# Side-chain swaps in a nanobody against a YgiT-type zinc finger protein

The target was a bacterial YgiT-type zinc finger domain-containing protein.

Target sequence: MMTQCYFCKGKVMRQKVKVDFRWGTKLKVIESVPAGVCQQCGEKYFDSAVYKAMEKLASSRAKPAARLTVDVMKFKMGGAQ

Starting nanobody, numbered sequentially along the chain: QVQLVESGGGLVQAGGSLRLSCAASGSIFSISDAGWYRQAPGKERELVAAINSGGGTEYADSVKGRFTISRDNAKNTVYLQMNSLKPEDTAVYYCNFHVAASVGDLVRLGEYWGKGTPVTVSS

In silico complex, binder last:
Amino acid sequence: MMTQCYFCKGKVMRQKVKVDFRWGTKLKVIESVPAGVCQQCGEKYFDSAVYKAMEKLASSRAKPAARLTVDVMKFKMGGAQ
Amino acid sequence: QVQLVESGGGLVQAGGSLRLSCAASGSIFSISDAGWYRQAPGKERELVAAINSGGGTEYADSVKGRFTISRDNAKNTVYLQMNSLKPEDTAVYYCNFHVAASVGDLVRLGEYWGKGTPVTVSS
């Protein structure tokens, strides 16, 4: 596993992370994914095998652990209503 | 660093066809998701078509039956075949990729947009 961040050269540590995985028009939230995480800039790095597992999981018919409702908001500059 | 380059836009008469291409450069492990968006003057950017790594597709209702999205994973390229073009299809077309970029033996996830390619459909 890489120990120095490709972008900022900060220390990279192994952690379990939550990934918002985009797959077509769908968003899949994948929990407990092993990653290297830069302690300086927060960049996340995955083994290629872990990425392939995420892709397979996103495409699978496996029963999800949970379902989320996600608001889609249109940006407005704050101010007078 | 990943960069996206669109091509294939231009001026065409109503009823004509165009084929847009979006090629990604850089160290790419996989493209999990790709799409085409368009923005007409004075309007918000809208989804036109999307394709996932498994080949599943989705289209805006306004283009179903006329447009086809496809991908060539060996070339890291996504296409939009636009048939039976109408003046209301006039817009700047942007590609969007969600990419697993290679960094040594690892990958990182990222979202990338093309700079846009103008399409004008004259009546």

All structures and binding outcomes here are computational predictions, and none has been measured.

## 1. R108L and L109S

Both swaps fell in CDR3. The binder's Arg108 had rested against target Phe7 and Tyr45 and formed a salt bridge with Glu43, while binder Leu109 lay against target Phe46 and Tyr51.

Computed binding went down sharply from the starting design, which remained the incumbent. No reliable pose emerged. Losing a charge pair and a hydrophobic contact together could explain this, though neither swap was isolated.

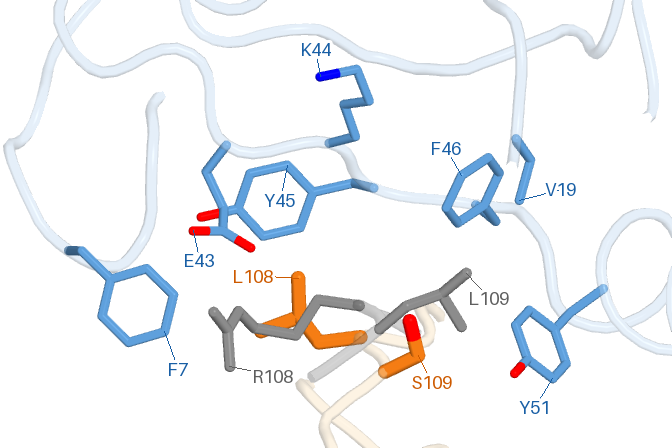
R108L and L109S near target Phe7, Glu43, Tyr45, Phe46 and Tyr51, with old side chains gray, new ones orange and target residues blue. These views use one predicted model apiece and draw its polar contacts as dashes; the discussion ignores those that don't recur across predictions.

## 2. F29W and L106I

In CDR1, Phe29 had touched target Ser48, Tyr51 and Lys52. In CDR3, Leu106 had met target Met1, Met2, Tyr45, Phe46 and Asp47.

The modelled interaction got much weaker, and the incumbent stayed. This candidate could not be placed with confidence. Tryptophan's larger ring or isoleucine's branching near the backbone may have fitted poorly.

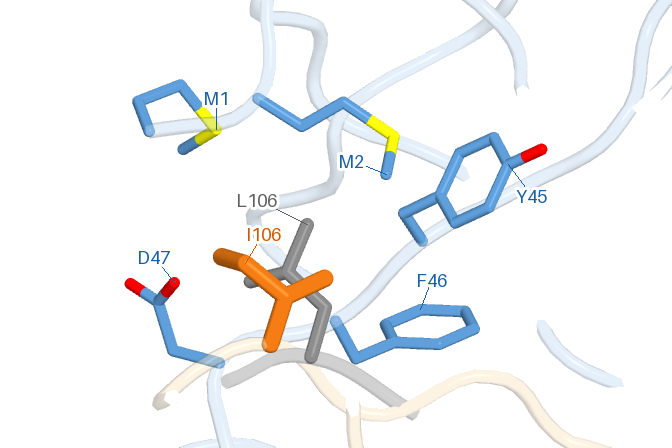
L106I beside target Met1, Met2, Tyr45, Phe46 and Asp47.

## 3. G54A and A101V

Gly54 in CDR2 had only grazed target Trp23, and Ala101 in CDR3 had no consistent partner.

The pair was computed to be favorable, and both swaps entered the incumbent. Ala54 now leaned on target Trp23, and binder Arg108 gained packing against target Glu43. Val101 still made no lasting contact. A methyl group against the tryptophan ring was the plausible benefit, although an indirect contribution from valine remained possible.

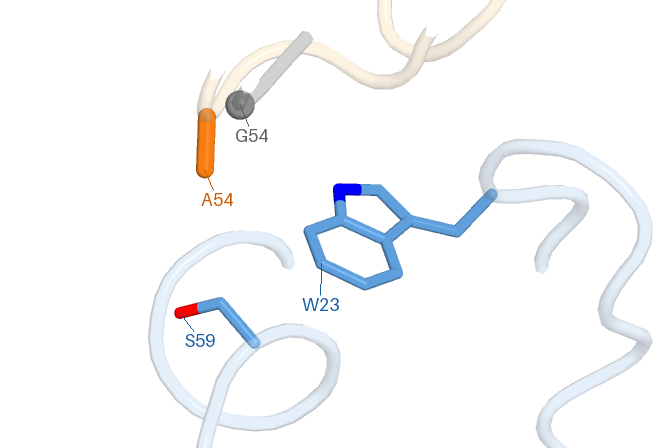
G54A with target Trp23 and Ser59.

## 4. D33S and G56S

Asp33 in CDR1 had sat against target Arg22, Trp23 and Gly24. Gly56 in CDR2 had no regular contact.

Computed binding went up, making this candidate the incumbent. Ser33 touched target Trp23 and hydrogen-bonded to the backbone of Gly24, and binder Ser32 gained a backbone-to-backbone bond with that glycine. Ser56 found no steady partner. A small, neutral residue at 33 probably helped the two backbones meet.

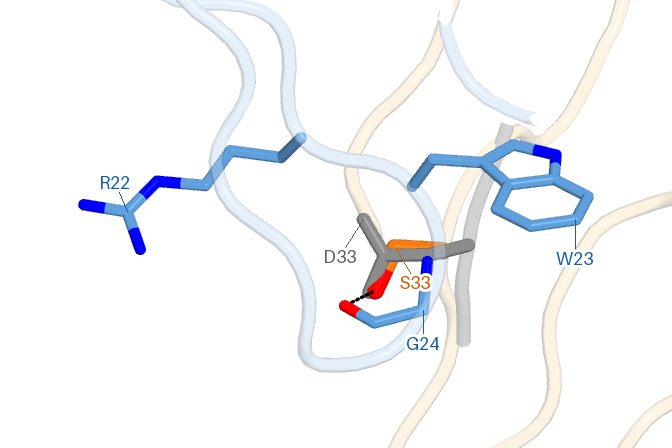
D33S beside target Arg22, Trp23 and Gly24.

## 5. E58D and L106G

Glu58 in CDR2 had touched and hydrogen-bonded to target Thr25. Binder Leu106 had covered target Met2, Tyr45, Phe46 and Asp47.

Computed binding was essentially unchanged, so neither swap was kept. Asp58 preserved the Thr25 contacts. Gly106 merely brushed target Phe46 and Ser48, while binder Val103 reached target Tyr45. Leucine's bulk seemed dispensable, perhaps because a neighbour could partly replace it.

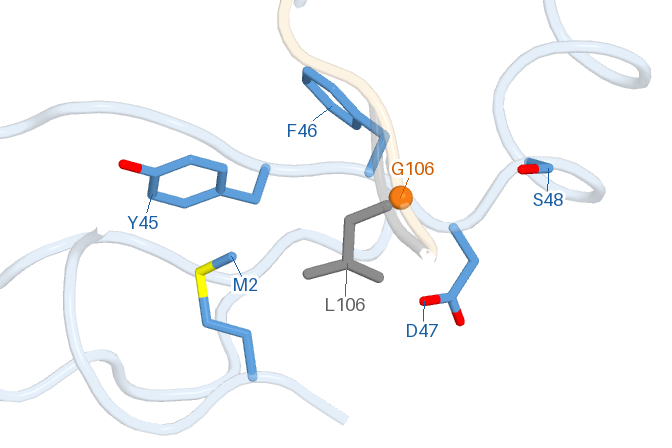
L106G with target Met2, Tyr45, Phe46, Asp47 and Ser48.

## 6. S33N and A54G

The binder's Ser33 and Ala54 had both touched target Trp23, with Ser33 also bonding to the Gly24 backbone.

This combination was computed to be unfavorable and was dropped. Asn33 kept serine's contacts and added target Arg22, but Gly54 hardly reached Trp23. Binder Ser32 lost its hydrogen bonds to target Arg22 and Gly24, and binder Ser53 lost its bond to Trp23. The disrupted network likely outweighed the added packing.

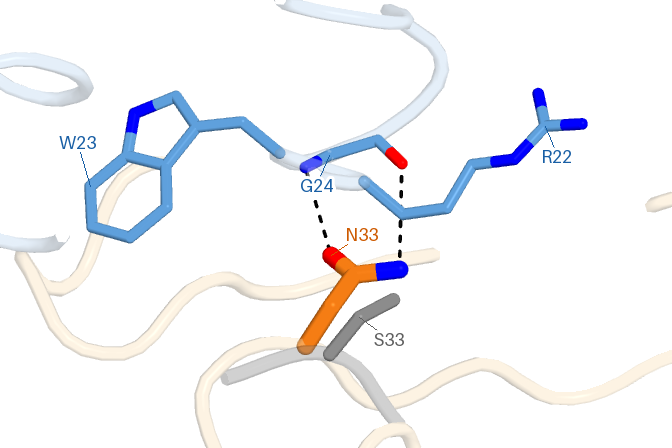
S33N alongside target Arg22, Trp23 and Gly24.

## 7. S32D and A100L

Ser32 in CDR1 had touched target Phe21 and bonded to the backbone at Arg22 and Gly24. Ala100 in CDR3 had rested on target Tyr51.

A large fall in computed binding left the incumbent in place. Asp32 gave up serine's bonds and sat near target Glu55, where like charges would be expected to repel. Leu100 still touched Tyr51, but binder Phe29 and Ser30 no longer did, possibly through crowding.

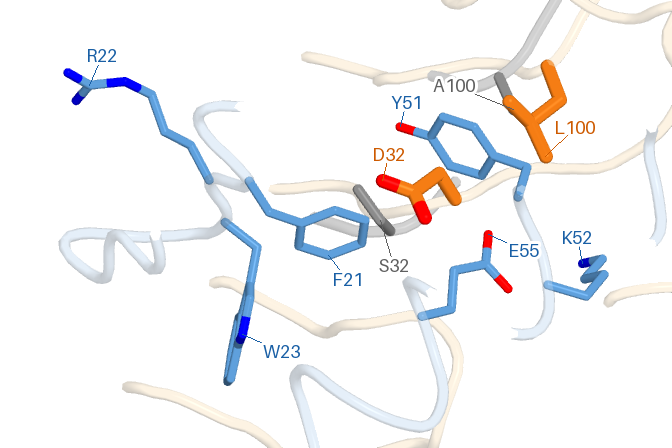
S32D and A100L among target Phe21, Arg22, Trp23, Tyr51, Lys52 and Glu55.

## 8. V103W and L106M

Within CDR3, Val103 had contacted target Tyr6, and Leu106 had spanned target Met2, Tyr45, Phe46 and Asp47.

The modelled interaction got weaker, and the candidate was set aside. Trp103 reached both target Tyr6 and Phe7, but Met106 missed Met2, and binder Ser53 lost a hydrogen bond to target Glu55. The extra aromatic surface apparently did not offset these losses.

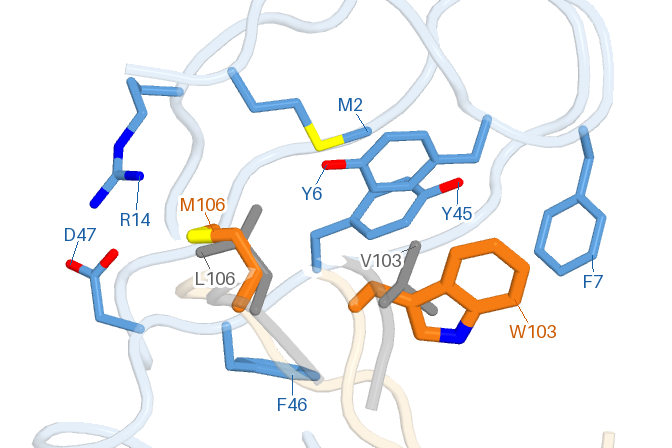
V103W and L106M near target Met2, Tyr6, Phe7, Tyr45, Phe46 and Asp47.

## 9. S33N and E58R

Binder Ser33 had hydrogen-bonded to the target's Gly24 backbone, and binder Glu58 to the adjacent Thr25.

Computed binding dropped steeply, and the incumbent held. The nanobody adopted a different pose, with Arg58 against target Phe7 and Asn33 just skimming target Glu43. Enlarging one anchor while reversing the other's charge may have released this target loop.

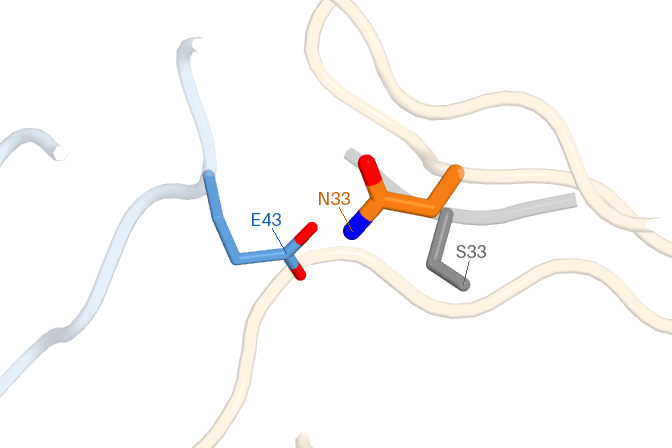
S33N near target Glu43, with the old binder laid onto the new pose.

## 10. L106A and R108F

Binder Leu106 had lain across target Met2, Tyr45, Phe46 and Asp47. Binder Arg108 had touched target Phe7 and formed its salt bridge with Glu43.

The modelled interaction got stronger, and the incumbent took on both swaps. Phe108 settled against target Tyr6, Phe7 and Tyr45. Ala106 made only glancing contact, while binder Val103 gained target Met2. This aromatic patch seemed to suit a ring better than a charged side chain, though the smaller residue at 106 may also have helped.

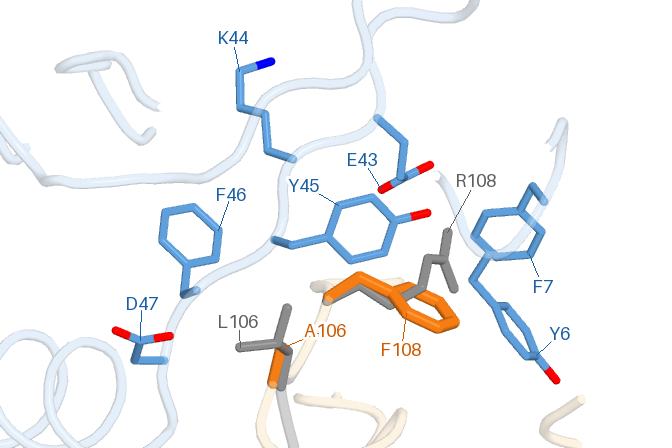
L106A and R108F with target Tyr6, Phe7, Glu43, Tyr45, Phe46 and Asp47.

## 11. N52G and S53K

In CDR2, Asn52 had leaned on target Trp23, while Ser53 had hydrogen-bonded to it and touched target Glu55.

These swaps were computed to be unfavorable, so both were discarded. Lys53 formed a salt bridge with Glu55 but lacked serine's bond to Trp23. Gly52 left that ring, as did binder Ser33, and binder Glu58 lost its bond to target Thr25. The new charge pair apparently could not repay the loosened grip.

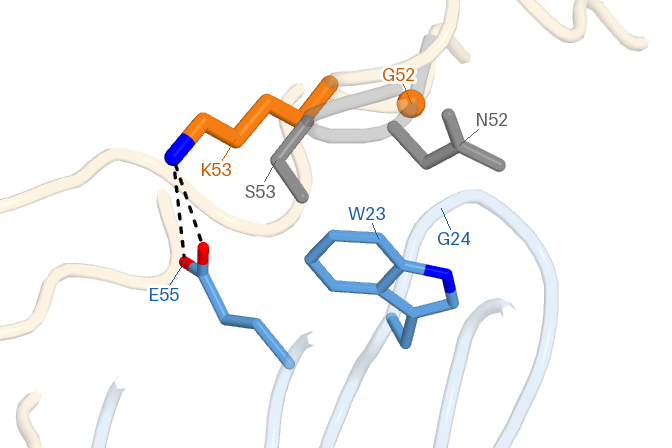
N52G and S53K around target Trp23, Gly24 and Glu55.

## 12. S33R and A106Q

Binder Ser33 had nestled against target Trp23 and Gly24, and binder Ala106 had lightly touched target Tyr45 and Phe46.

Computed binding went far down, leaving the incumbent untouched. No dependable pose was found. Arginine may have been too long for serine's site, but glutamine's share of the loss could not be separated.

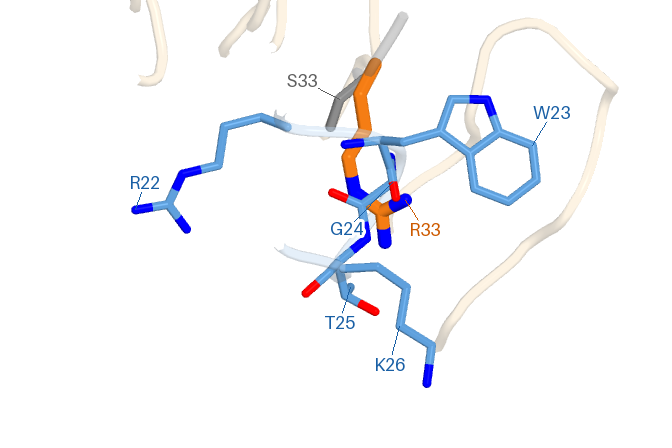
S33R near target Arg22, Trp23, Gly24, Thr25 and Lys26, with the variant laid onto the earlier design's pose.

## 13. S30R and A106S

Ser30 in CDR1 had touched target Tyr51 and hydrogen-bonded to Glu55. Binder Ala106 had sat at the edge of target Tyr45 and Phe46.

The incumbent stayed, because the modelled interaction got weaker. Arg30 retained Tyr51 and made a salt bridge with Glu55, while Ser106 remained peripheral. These contacts offered no clear explanation for the decline.

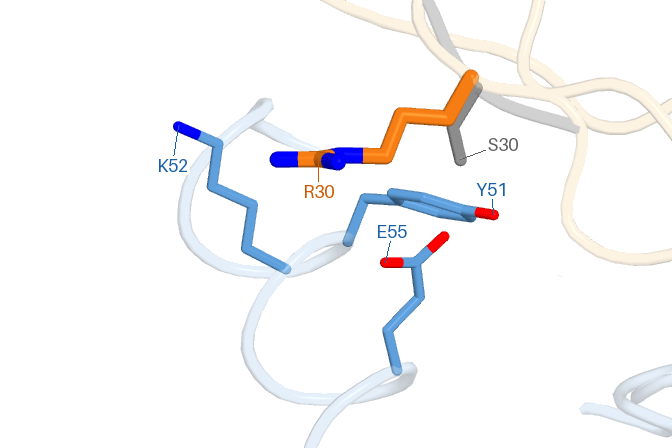
S30R beside target Tyr51, Lys52 and Glu55.

## 14. S33Y and A54Y

The binder's small Ser33 and Ala54 had flanked target Trp23, with the serine bonded to the Gly24 backbone.

Computed binding went down, and neither tyrosine was retained. Tyr54 spread over target Trp23, Glu55, Lys56 and Ser59, but Tyr33 lost both the Trp23 contact and the backbone bond. Binder Glu58 also stopped packing against target Thr25. Bulk at 33 may have masked any benefit at 54.

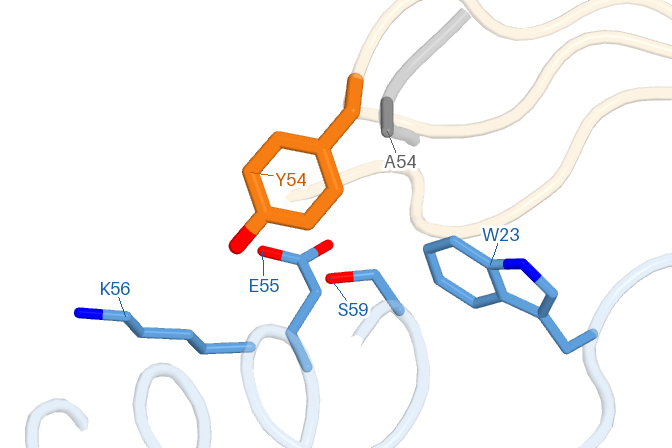
A54Y with target Trp23, Glu55, Lys56 and Ser59.

## 15. S53N and L109M

Binder Ser53 had bonded to target Trp23 and touched Glu55. Binder Leu109 had rested on target Phe46 and Tyr51.

The modelled interaction stayed about level, so the incumbent was kept. Asn53 packed against Trp23 and bonded to Glu55 instead. Met109 preserved leucine's contacts and extended to target Val19 and Phe21. Both sites seemed tolerant of similar chemistry.

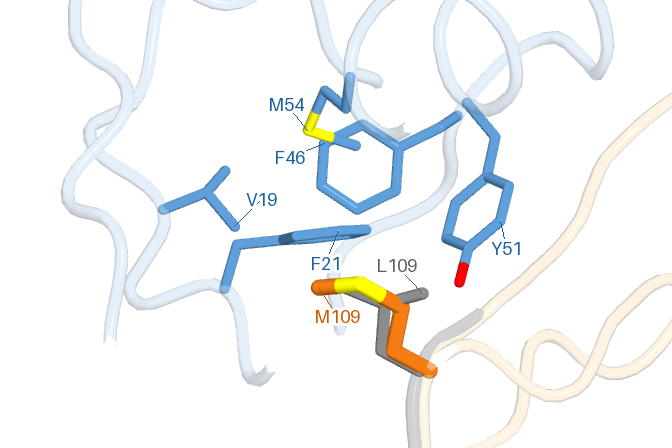
L109M among target Val19, Phe21, Phe46, Tyr51 and Met54.

## 16. S33Y and F108R

Binder Ser33 had engaged target Trp23 and Gly24, while binder Phe108 had lain against target Tyr6, Phe7 and Tyr45.

The pair was computed to be strongly unfavorable and was not adopted. Tyr33 again touched only Gly24. Arg108 recovered the salt bridge with target Glu43 but lost Tyr6 and Tyr45. Weakening two separate patches probably explained the size of the drop.

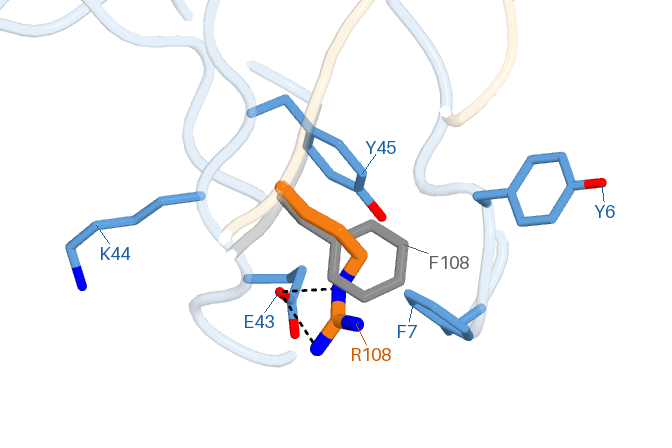
F108R with target Tyr6, Phe7, Glu43, Lys44 and Tyr45.

## The best design and what the target wants

Candidate 10 was the best overall, carrying D33S, G54A, G56S, A101V, L106A and R108F. Its interface was confidently modelled, and its computed binding was far stronger than at the start.

Final sequence: QVQLVESGGGLVQAGGSLRLSCAASGSIFSISSAGWYRQAPGKERELVAAINSAGSTEYADSVKGRFTISRDNAKNTVYLQMNSLKPEDTAVYYCNFHVAVSVGDAVFLGEYWGKGTPVTVSS

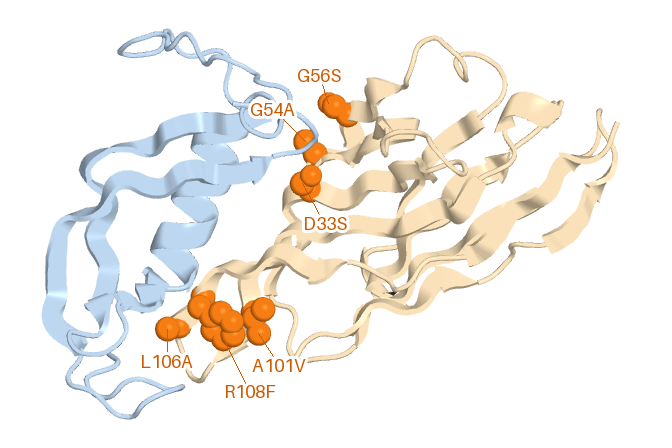
The whole final complex, with the target pale blue, the binder pale orange and side chains that differ from the start as orange spheres.

Because swaps came in pairs, preferences at single positions remain inferences. Around target Arg22 through Thr25, the predictions favored small, hydrogen-bonding serines at binder positions 32 and 33. They also favored Asn52 and Ala54 against target Trp23, serine or asparagine at 53, and an acidic residue at 58 for target Thr25.

On the target's aromatic surfaces, the predictions favored hydrophobic partners: Phe108 against Tyr6, Phe7 and Tyr45, with Val103 alongside, and leucine or methionine at 109 against Phe46 and Tyr51. Binder position 106 could be small. Binder Phe29, Ser30 and Ala100 covered target Tyr51, and three contacts were never tested directly: binder Val107's backbone bond to target Phe46, binder His98 against target Arg22, and framework Glu44's salt bridge with target Lys74.

The predictions argued against bulk at binder position 33, an acid at 32 near target Glu55, and trading close packing or backbone hydrogen bonds for a salt bridge.